Researcher: This site on a Streptomyces helix-turn-helix transcriptional regulator mixes small nonpolar side chains, exposed backbone and acidic residues. How does a nanobody satisfy all of them at once?

The target is: MPRVPPPDPRLLARRRRIGRRMFAARTHANLTQQWLAEAAGMDRSDYQRIEYGIVSPRLDTLLTLADALGVPLSELVREDDDRPEVPGSGS

The starting nanobody is: EVQLVESGGGLVQPGRSLTLSCAASGFTSEILLMGWYRQAPGKQRELVAAITSSGASYADSVKGRFTISRDNAKNSIYLQMNSLRPEDTALYYCAARAWSGGIRMYWGQGTQVTVSS

Modelled complex:
Amino acid sequence: MPRVPPPDPRLLARRRRIGRRMFAARTHANLTQQWLAEAAGMDRSDYQRIEYGIVSPRLDTLLTLADALGVPLSELVREDDDRPEVPGSGS
Amino acid sequence: EVQLVESGGGLVQPGRSLTLSCAASGFTSEILLMGWYRQAPGKQRELVAAITSSGASYADSVKGRFTISRDNAKNSIYLQMNSLRPEDTALYYCAARAWSGGIRMYWGQGTQVTVSS
Repeated sequence: MPRVPPPDPRLLARRRRIGRRMFAARTHANLTQQWLAEAAGMDRSDYQRIEYGIVSPRLDTLLTLADALGVPLSELVREDDDRPEVPGSGS
Repeated sequence: EVQLVESGGGLVQPGRSLTLSCAASGFTSEILLMGWYRQAPGKQRELVAAITSSGASYADSVKGRFTISRDNAKNSIYLQMNSLRPEDTALYYCAARAWSGGIRMYWGQGTQVTVSS
């Protein structure tokens, strides 16, 4: 059986950024991981792996989570802000 | 001007019911989340119930006793609180998430619910 190659570090970093935005959106509304997982129809541990960037969710899973969070998907996936991941924007 | 106005709080005996109402006005974009939060003295504000396009969800402590509903035509939410317990005593806040130069949370001023003999 073919082995899956390890993820490109750049891809992994972008996936983790999406996870951090999920965390920010969730905590901004004082939602627990358990509450969000139930609202999205999944186990808390499955949600946590997505939030930590450990797994790559399907698009429909991201859409469902965005709905449960009460944010548009664009808020989770945008790459145009002043956050530290943007080259040259650090402090 | 964005406003969230709560009403329906009061003093009730244990085992009784209350209905809280929250009317939202001044929003120029879709409200993506509306919910009820509560804060008891000396405690952090906690989610009670919220409603999004995915439906309604509840804190474990209120499941089966509280029901959130939404009237989109009036931009209002309601919290039916049944079988009230002294532990439900708190200042109850309405909250909404919507766009205003970014995704923002808006909060009402709160309505007091006191459950006591």

Modeller: The structures and binding effects here are computed estimates, which only experiments could confirm. Numbering is sequential along each chain, without an antibody scheme. Initially, the binder's framework lies against target A29, N30, L31 and W35, its CDR2 loop reaches target W35 and D67, and CDR1 and CDR3 meet around target G70 and V71. All mutations are in the binder, and each candidate is compared with the parent, the best design so far.

Researcher: In CDR2, S54 grazes target A39, T64, D67 and A68, while S57 rests on target W35. Is S54T+S57K a gain or a loss for binding?

Modeller: A predicted loss. K57 still meets W35, but T54 only brushes A39, and binder T52 loses its hydrogen bond to the D67 backbone. That may contribute, though neither mutation can be singled out.

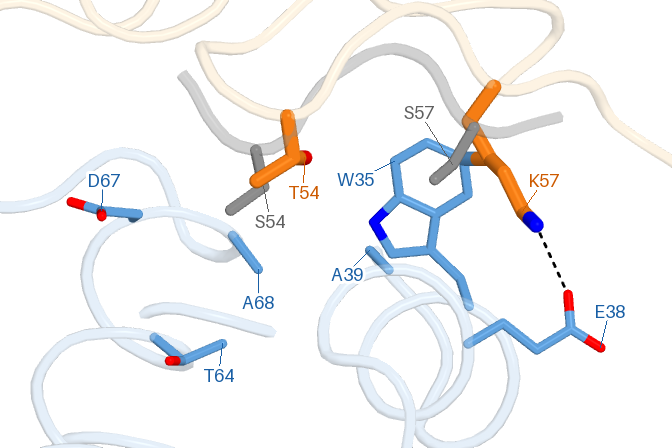
S54T+S57K near target W35, A39 and D67, with old side chains gray, new ones orange and target residues blue. These views use one predicted model apiece and draw its polar contacts as dashes; the description keeps to bonds found in a majority of the models.

Researcher: Does S57D, replacing that serine against target W35, improve binding?

Modeller: No, predicted binding is far worse, with no reliable placement. The added carboxylate may be repelled by nearby target E38.

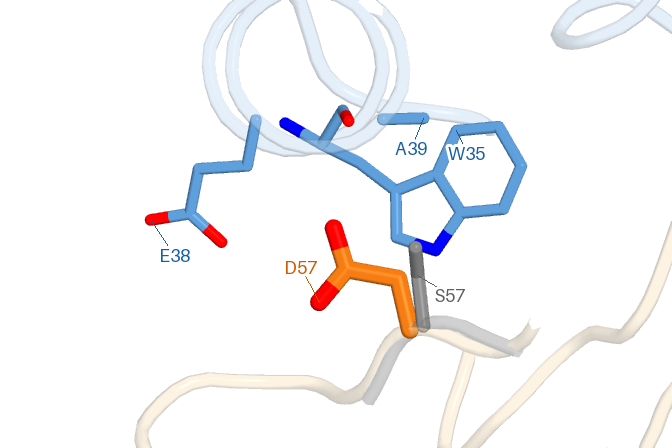
S57D beside target W35, E38 and A39.

Researcher: S53 in CDR2 just reaches target D67. What is your best estimate for S53R?

Modeller: It strengthens binding, by this prediction, and becomes the parent. R53 lies against D67, plausibly helped by their opposite charges, and the backbone of binder R45 gains a hydrogen bond to target N30.

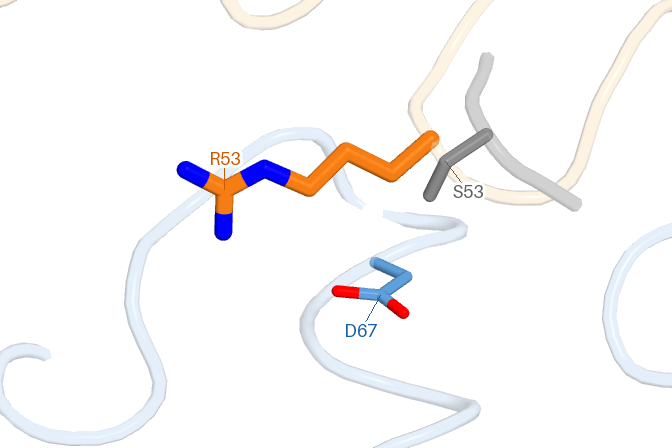
S53R beside target D67.

Researcher: L33 in CDR1 skims target L69 and G70, while T52 bonds to the target's D67 backbone and touches A68. How does L33V+T52Q affect recognition?

Modeller: Predicted recognition suffers greatly, and no dependable pose emerges. Glutamine may be too long to keep threonine's hydrogen bond, but L33V could also contribute.

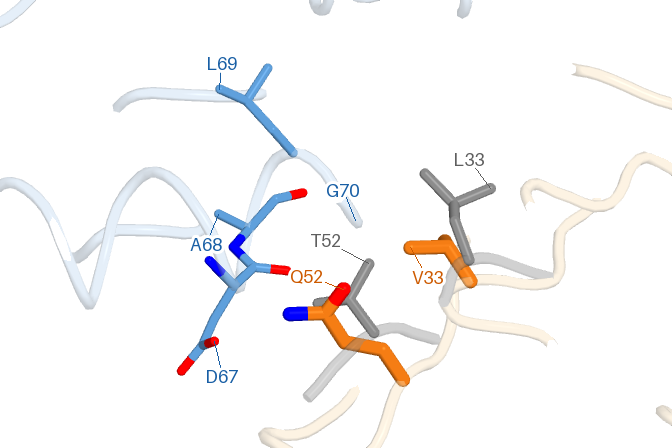
L33V+T52Q laid onto the parent's pose, near target D67, A68, L69 and G70.

Researcher: In CDR3, R97 hydrogen-bonds to target H28 and the backbone of A25 and L69, and lies against A25, G70 and V71. Binder S100 has no lasting contact. Your verdict on R97W+S100T: tighter, looser or the same?

Modeller: Much looser, as modelled, with no trustworthy arrangement. Tryptophan cannot reproduce arginine's spread of hydrogen bonds, a likely cause, although this pair doesn't isolate it.

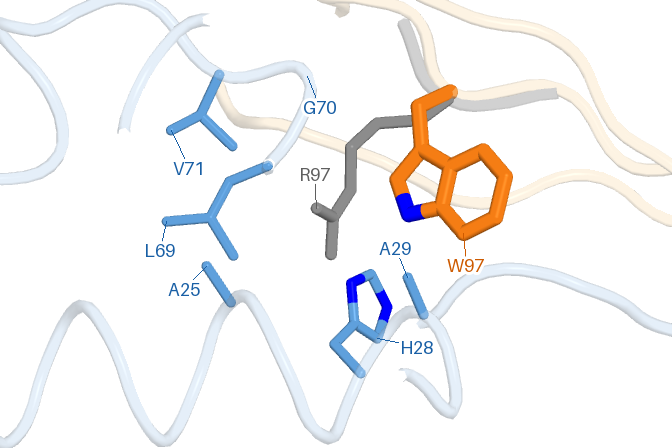
R97W overlaid on the parent's pose, near target A25, H28 and L69.

Researcher: Also in CDR3, A98 makes no steady contact, and I103 touches target V71, P72 and E75. Is A98P+I103F stronger or weaker than the parent?

Modeller: Far stronger in the prediction, so both mutations carry forward. F103 spreads across target R21, A24, A25, H28, V71, E75 and L76. Binder L32 gains target P72, although binder R97 loses its bond to H28. The ring probably fills the space between helices better. P98 has no steady contact but might stiffen the loop, so the credit can't be divided.

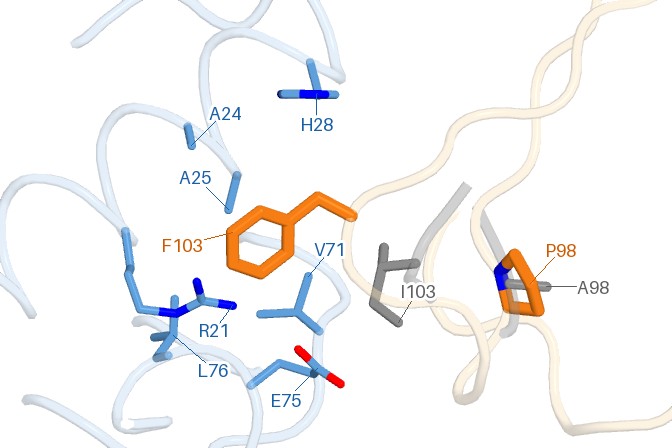
A98P+I103F with target R21, A24, A25, H28, V71, E75 and L76.

Researcher: F103 covers that patch, and L33 lightly touches target A29, L31, L69 and G70. Would you call L33Y+F103W a gain or a loss?

Modeller: A large computed loss. W103 reaches the same residues and Y33 rests on L31, but binder Y37 loses its packing with target N30, and binder S54 its hydrogen bond and packing with target A68. The extra bulk may shift the binder.

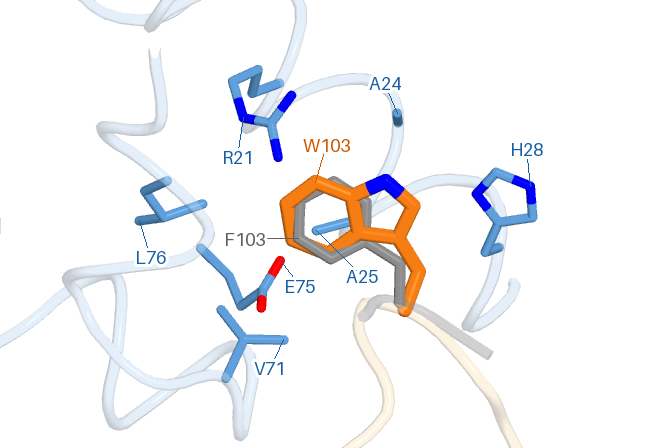
F103W among target R21, A25, H28, V71 and E75.

Researcher: The parent's S54 bonds to the backbone of target A68, S57 touches target W35, and W99 in CDR3 lies on target P72. Does S54R+S57N+W99A improve binding?

Modeller: Yes, it is predicted to, and this becomes the parent. R54 hydrogen-bonds to the target's A39 backbone and lies along A39, T64, D67 and A68. N57 meets W35 and A39, while A99 hardly reaches P72. The broader CDR2 contact may explain the gain.

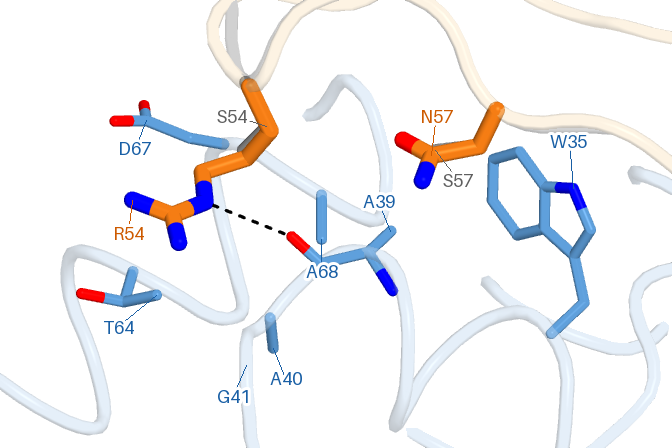
S54R+S57N near target W35, A39, T64, D67 and A68.

Researcher: With A99 only grazing target P72, would you estimate that A99W strengthens, weakens or preserves binding?

Modeller: Preserves it, by this prediction, so the parent keeps alanine. Tryptophan regains the P72 contact without evident benefit, suggesting that the preceding gain comes from the CDR2 pair.

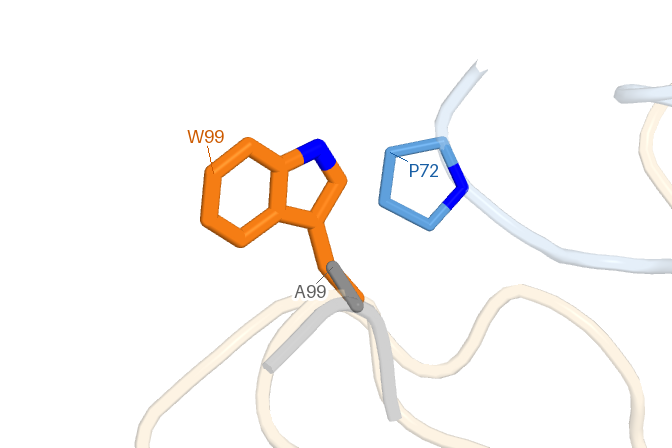
A99W beside target P72.

Researcher: R97 bridges the backbone of target A25 and L69 and touches V71. What does R97I do to recognition?

Modeller: Modelled recognition suffers badly, leaving no convincing pose. Isoleucine's side chain donates no hydrogen bonds, which points to that bridge as an anchor.

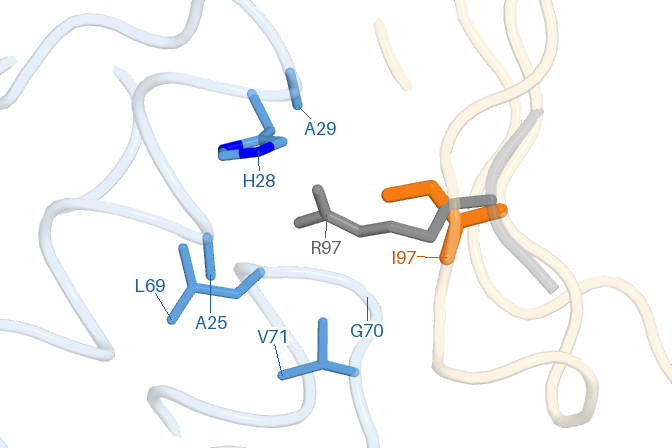
R97I placed on the parent's pose, near target A25, L69 and V71.

Researcher: L32 in CDR1 covers target G70, V71 and P72, A99 skims P72, and F103 occupies the patch between target helices. Is L32F+A99I+F103Y tighter, looser or the same?

Modeller: Looser, as computed. F32 keeps leucine's partners and I99 meets P72. Y103 hydrogen-bonds to target E75 but leaves V71, and binder T52 loses its backbone bond to target D67. The new bond may not repay those losses, though the cause isn't isolated.

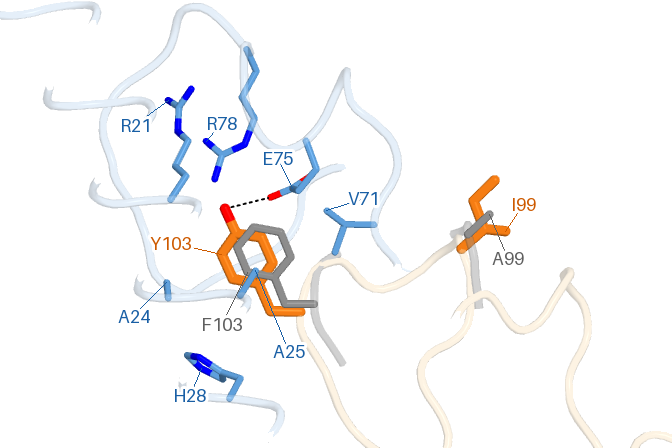
A99I+F103Y with target R21, H28, V71 and E75.

Researcher: A50 in CDR2 sits against target W35. Is A50D a stronger or weaker binder than the parent?

Modeller: It is expected to be far weaker, and its placement is uncertain. Burying a charge against the tryptophan ring probably costs too much.

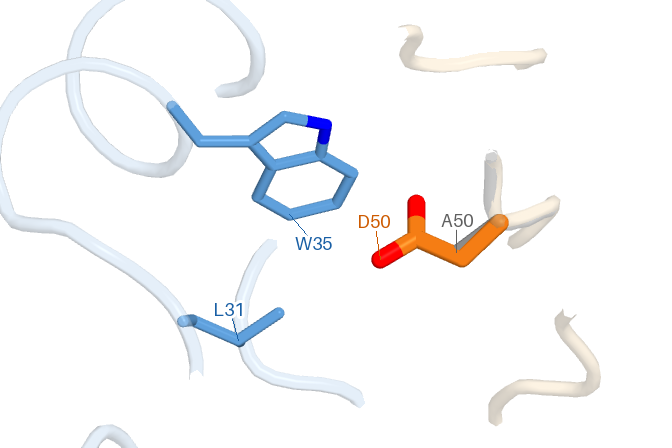
A50D superimposed on the parent's pose, beside target L31 and W35.

Researcher: R54 spans target A39, T64, D67 and A68, and N57 touches target W35 and A39. Is R54V+N57Y a gain or a loss?

Modeller: Seemingly a loss, in the prediction. Y57 keeps both partners, while V54 retains only D67 and A68, without the A39 backbone bond. Either valine's branched shape or tyrosine's bulk could be responsible.

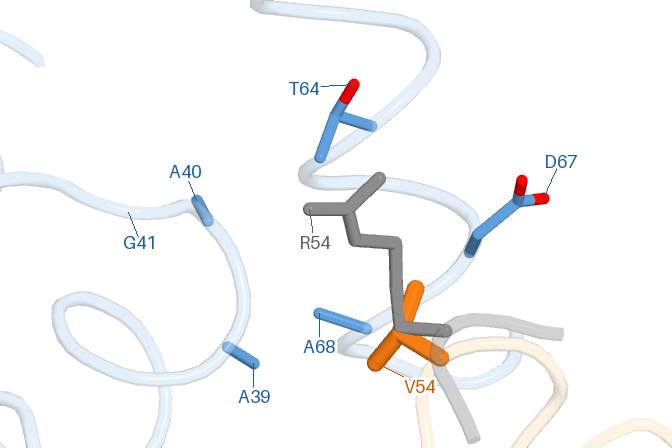
R54V near target A39, T64, D67 and A68.

Researcher: Take that same R54, with A56, which lacks steady contact, and A99, at the edge of target P72. Does R54A+A56P+A99S improve binding?

Modeller: No, it's predicted to be roughly neutral, and the parent stays. A54 touches target D67 and A68, P56 makes no lasting contact, and S99 grazes P72. Binder R53 loses its salt bridge to D67, but binder N57 and R97 gain bonds to the backbone of target W35 and G70, respectively. These may compensate, so R54 appears replaceable in this setting.

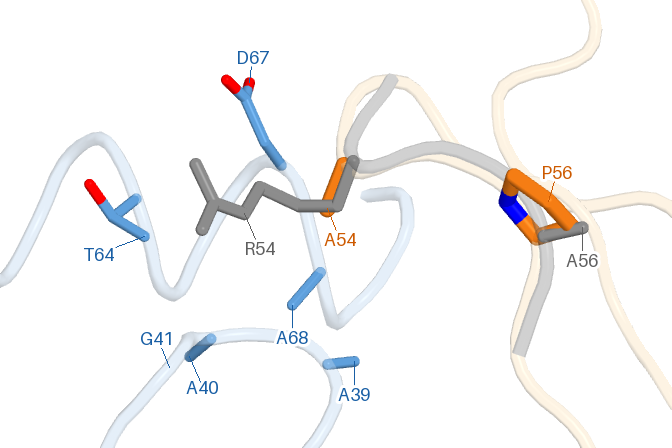
R54A+A56P near target A39, T64, D67 and A68.

Researcher: What is your estimate for A99I alone, given alanine's faint contact with target P72?

Modeller: Predicted binding is preserved, and the parent is unchanged. I99 settles against P72 as binder L32 loses it, perhaps an even exchange.

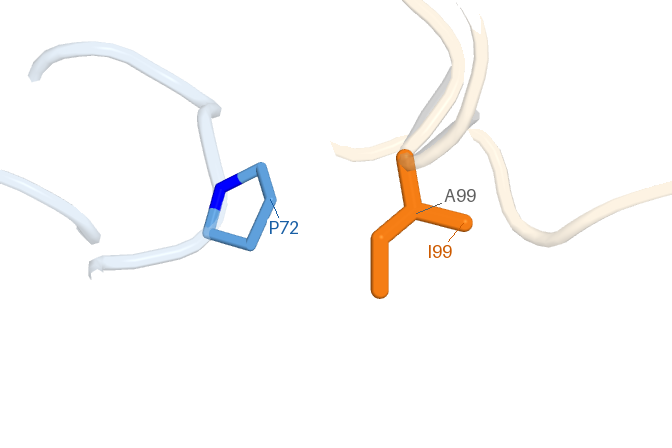
A99I beside target P72.

Researcher: L32 covers target G70 through P72, R97 bonds to target A25 and L69, and A99 brushes P72. How does recognition respond to L32V+R97T+A99S?

Modeller: It suffers severely in the prediction, with no credible pose. Threonine is probably too short for arginine's bridge, consistent with the other replacements there, although the accompanying mutations may contribute.

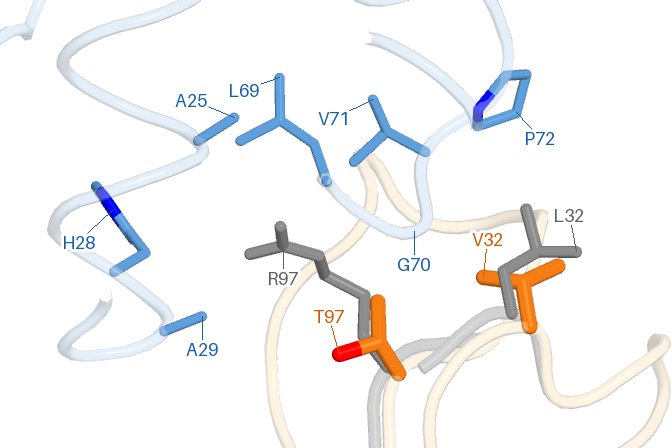
L32V+R97T laid onto the parent's pose, near target A25, L69, G70 and P72.

Researcher: R54 bonds to the target's A39 backbone and stretches across T64, D67 and A68. Your verdict on R54Y?

Modeller: Looser, as modelled. Y54 keeps only D67, and binder R53 stops packing there, although binder N57 gains a bond to target W35's backbone. Since alanine is tolerated in combination, an awkward fit of the ring may matter more than losing arginine.

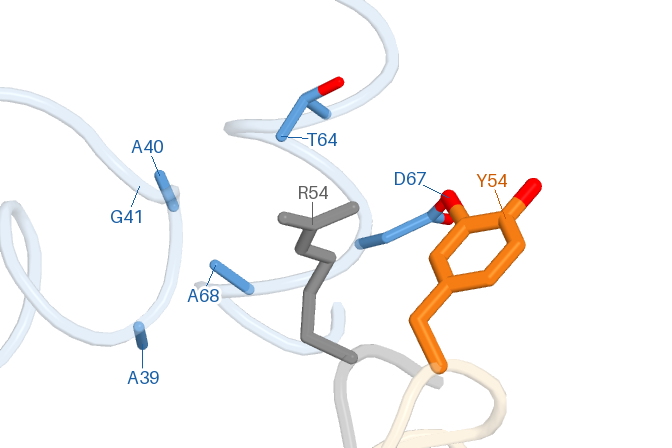
R54Y near target A39, T64, D67 and A68.

Researcher: Which candidate ranks best overall?

Modeller: The one carrying S53R+S54R+S57N+A98P+W99A+I103F. It is predicted to bind far better than the start, with a confidently modelled interface.

Its sequence is: EVQLVESGGGLVQPGRSLTLSCAASGFTSEILLMGWYRQAPGKQRELVAAITRRGANYADSVKGRFTISRDNAKNSIYLQMNSLRPEDTALYYCAARPASGGFRMYWGQGTQVTVSS

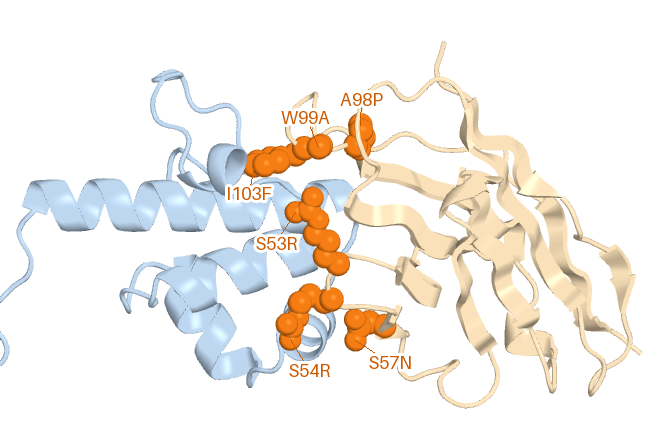
The final complex, with the target pale blue, the binder pale orange and side chains that differ from the start as orange spheres.

Researcher: What does this target want from a binder?

Modeller: The predictions favor arginine at binder position 97, bridging the target's A25 and L69 backbone, and phenylalanine at 103, accompanied by P98, against the patch around target A25 and V71. In CDR2 they favor a small nonpolar residue at 50 against target W35, T52 bonding to target D67's backbone, arginine at 53 beside that acid, and R54 with N57 near target A39, though R54 is not indispensable. Binder L32, Y37 and L47 supply the surrounding packing, and position 99 tolerates varied sizes.

They disfavor replacing binder R97, placing aspartate at 50 or 57, and tyrosine at 54. Larger rings at 103 also fare worse, though only seen alongside other mutations.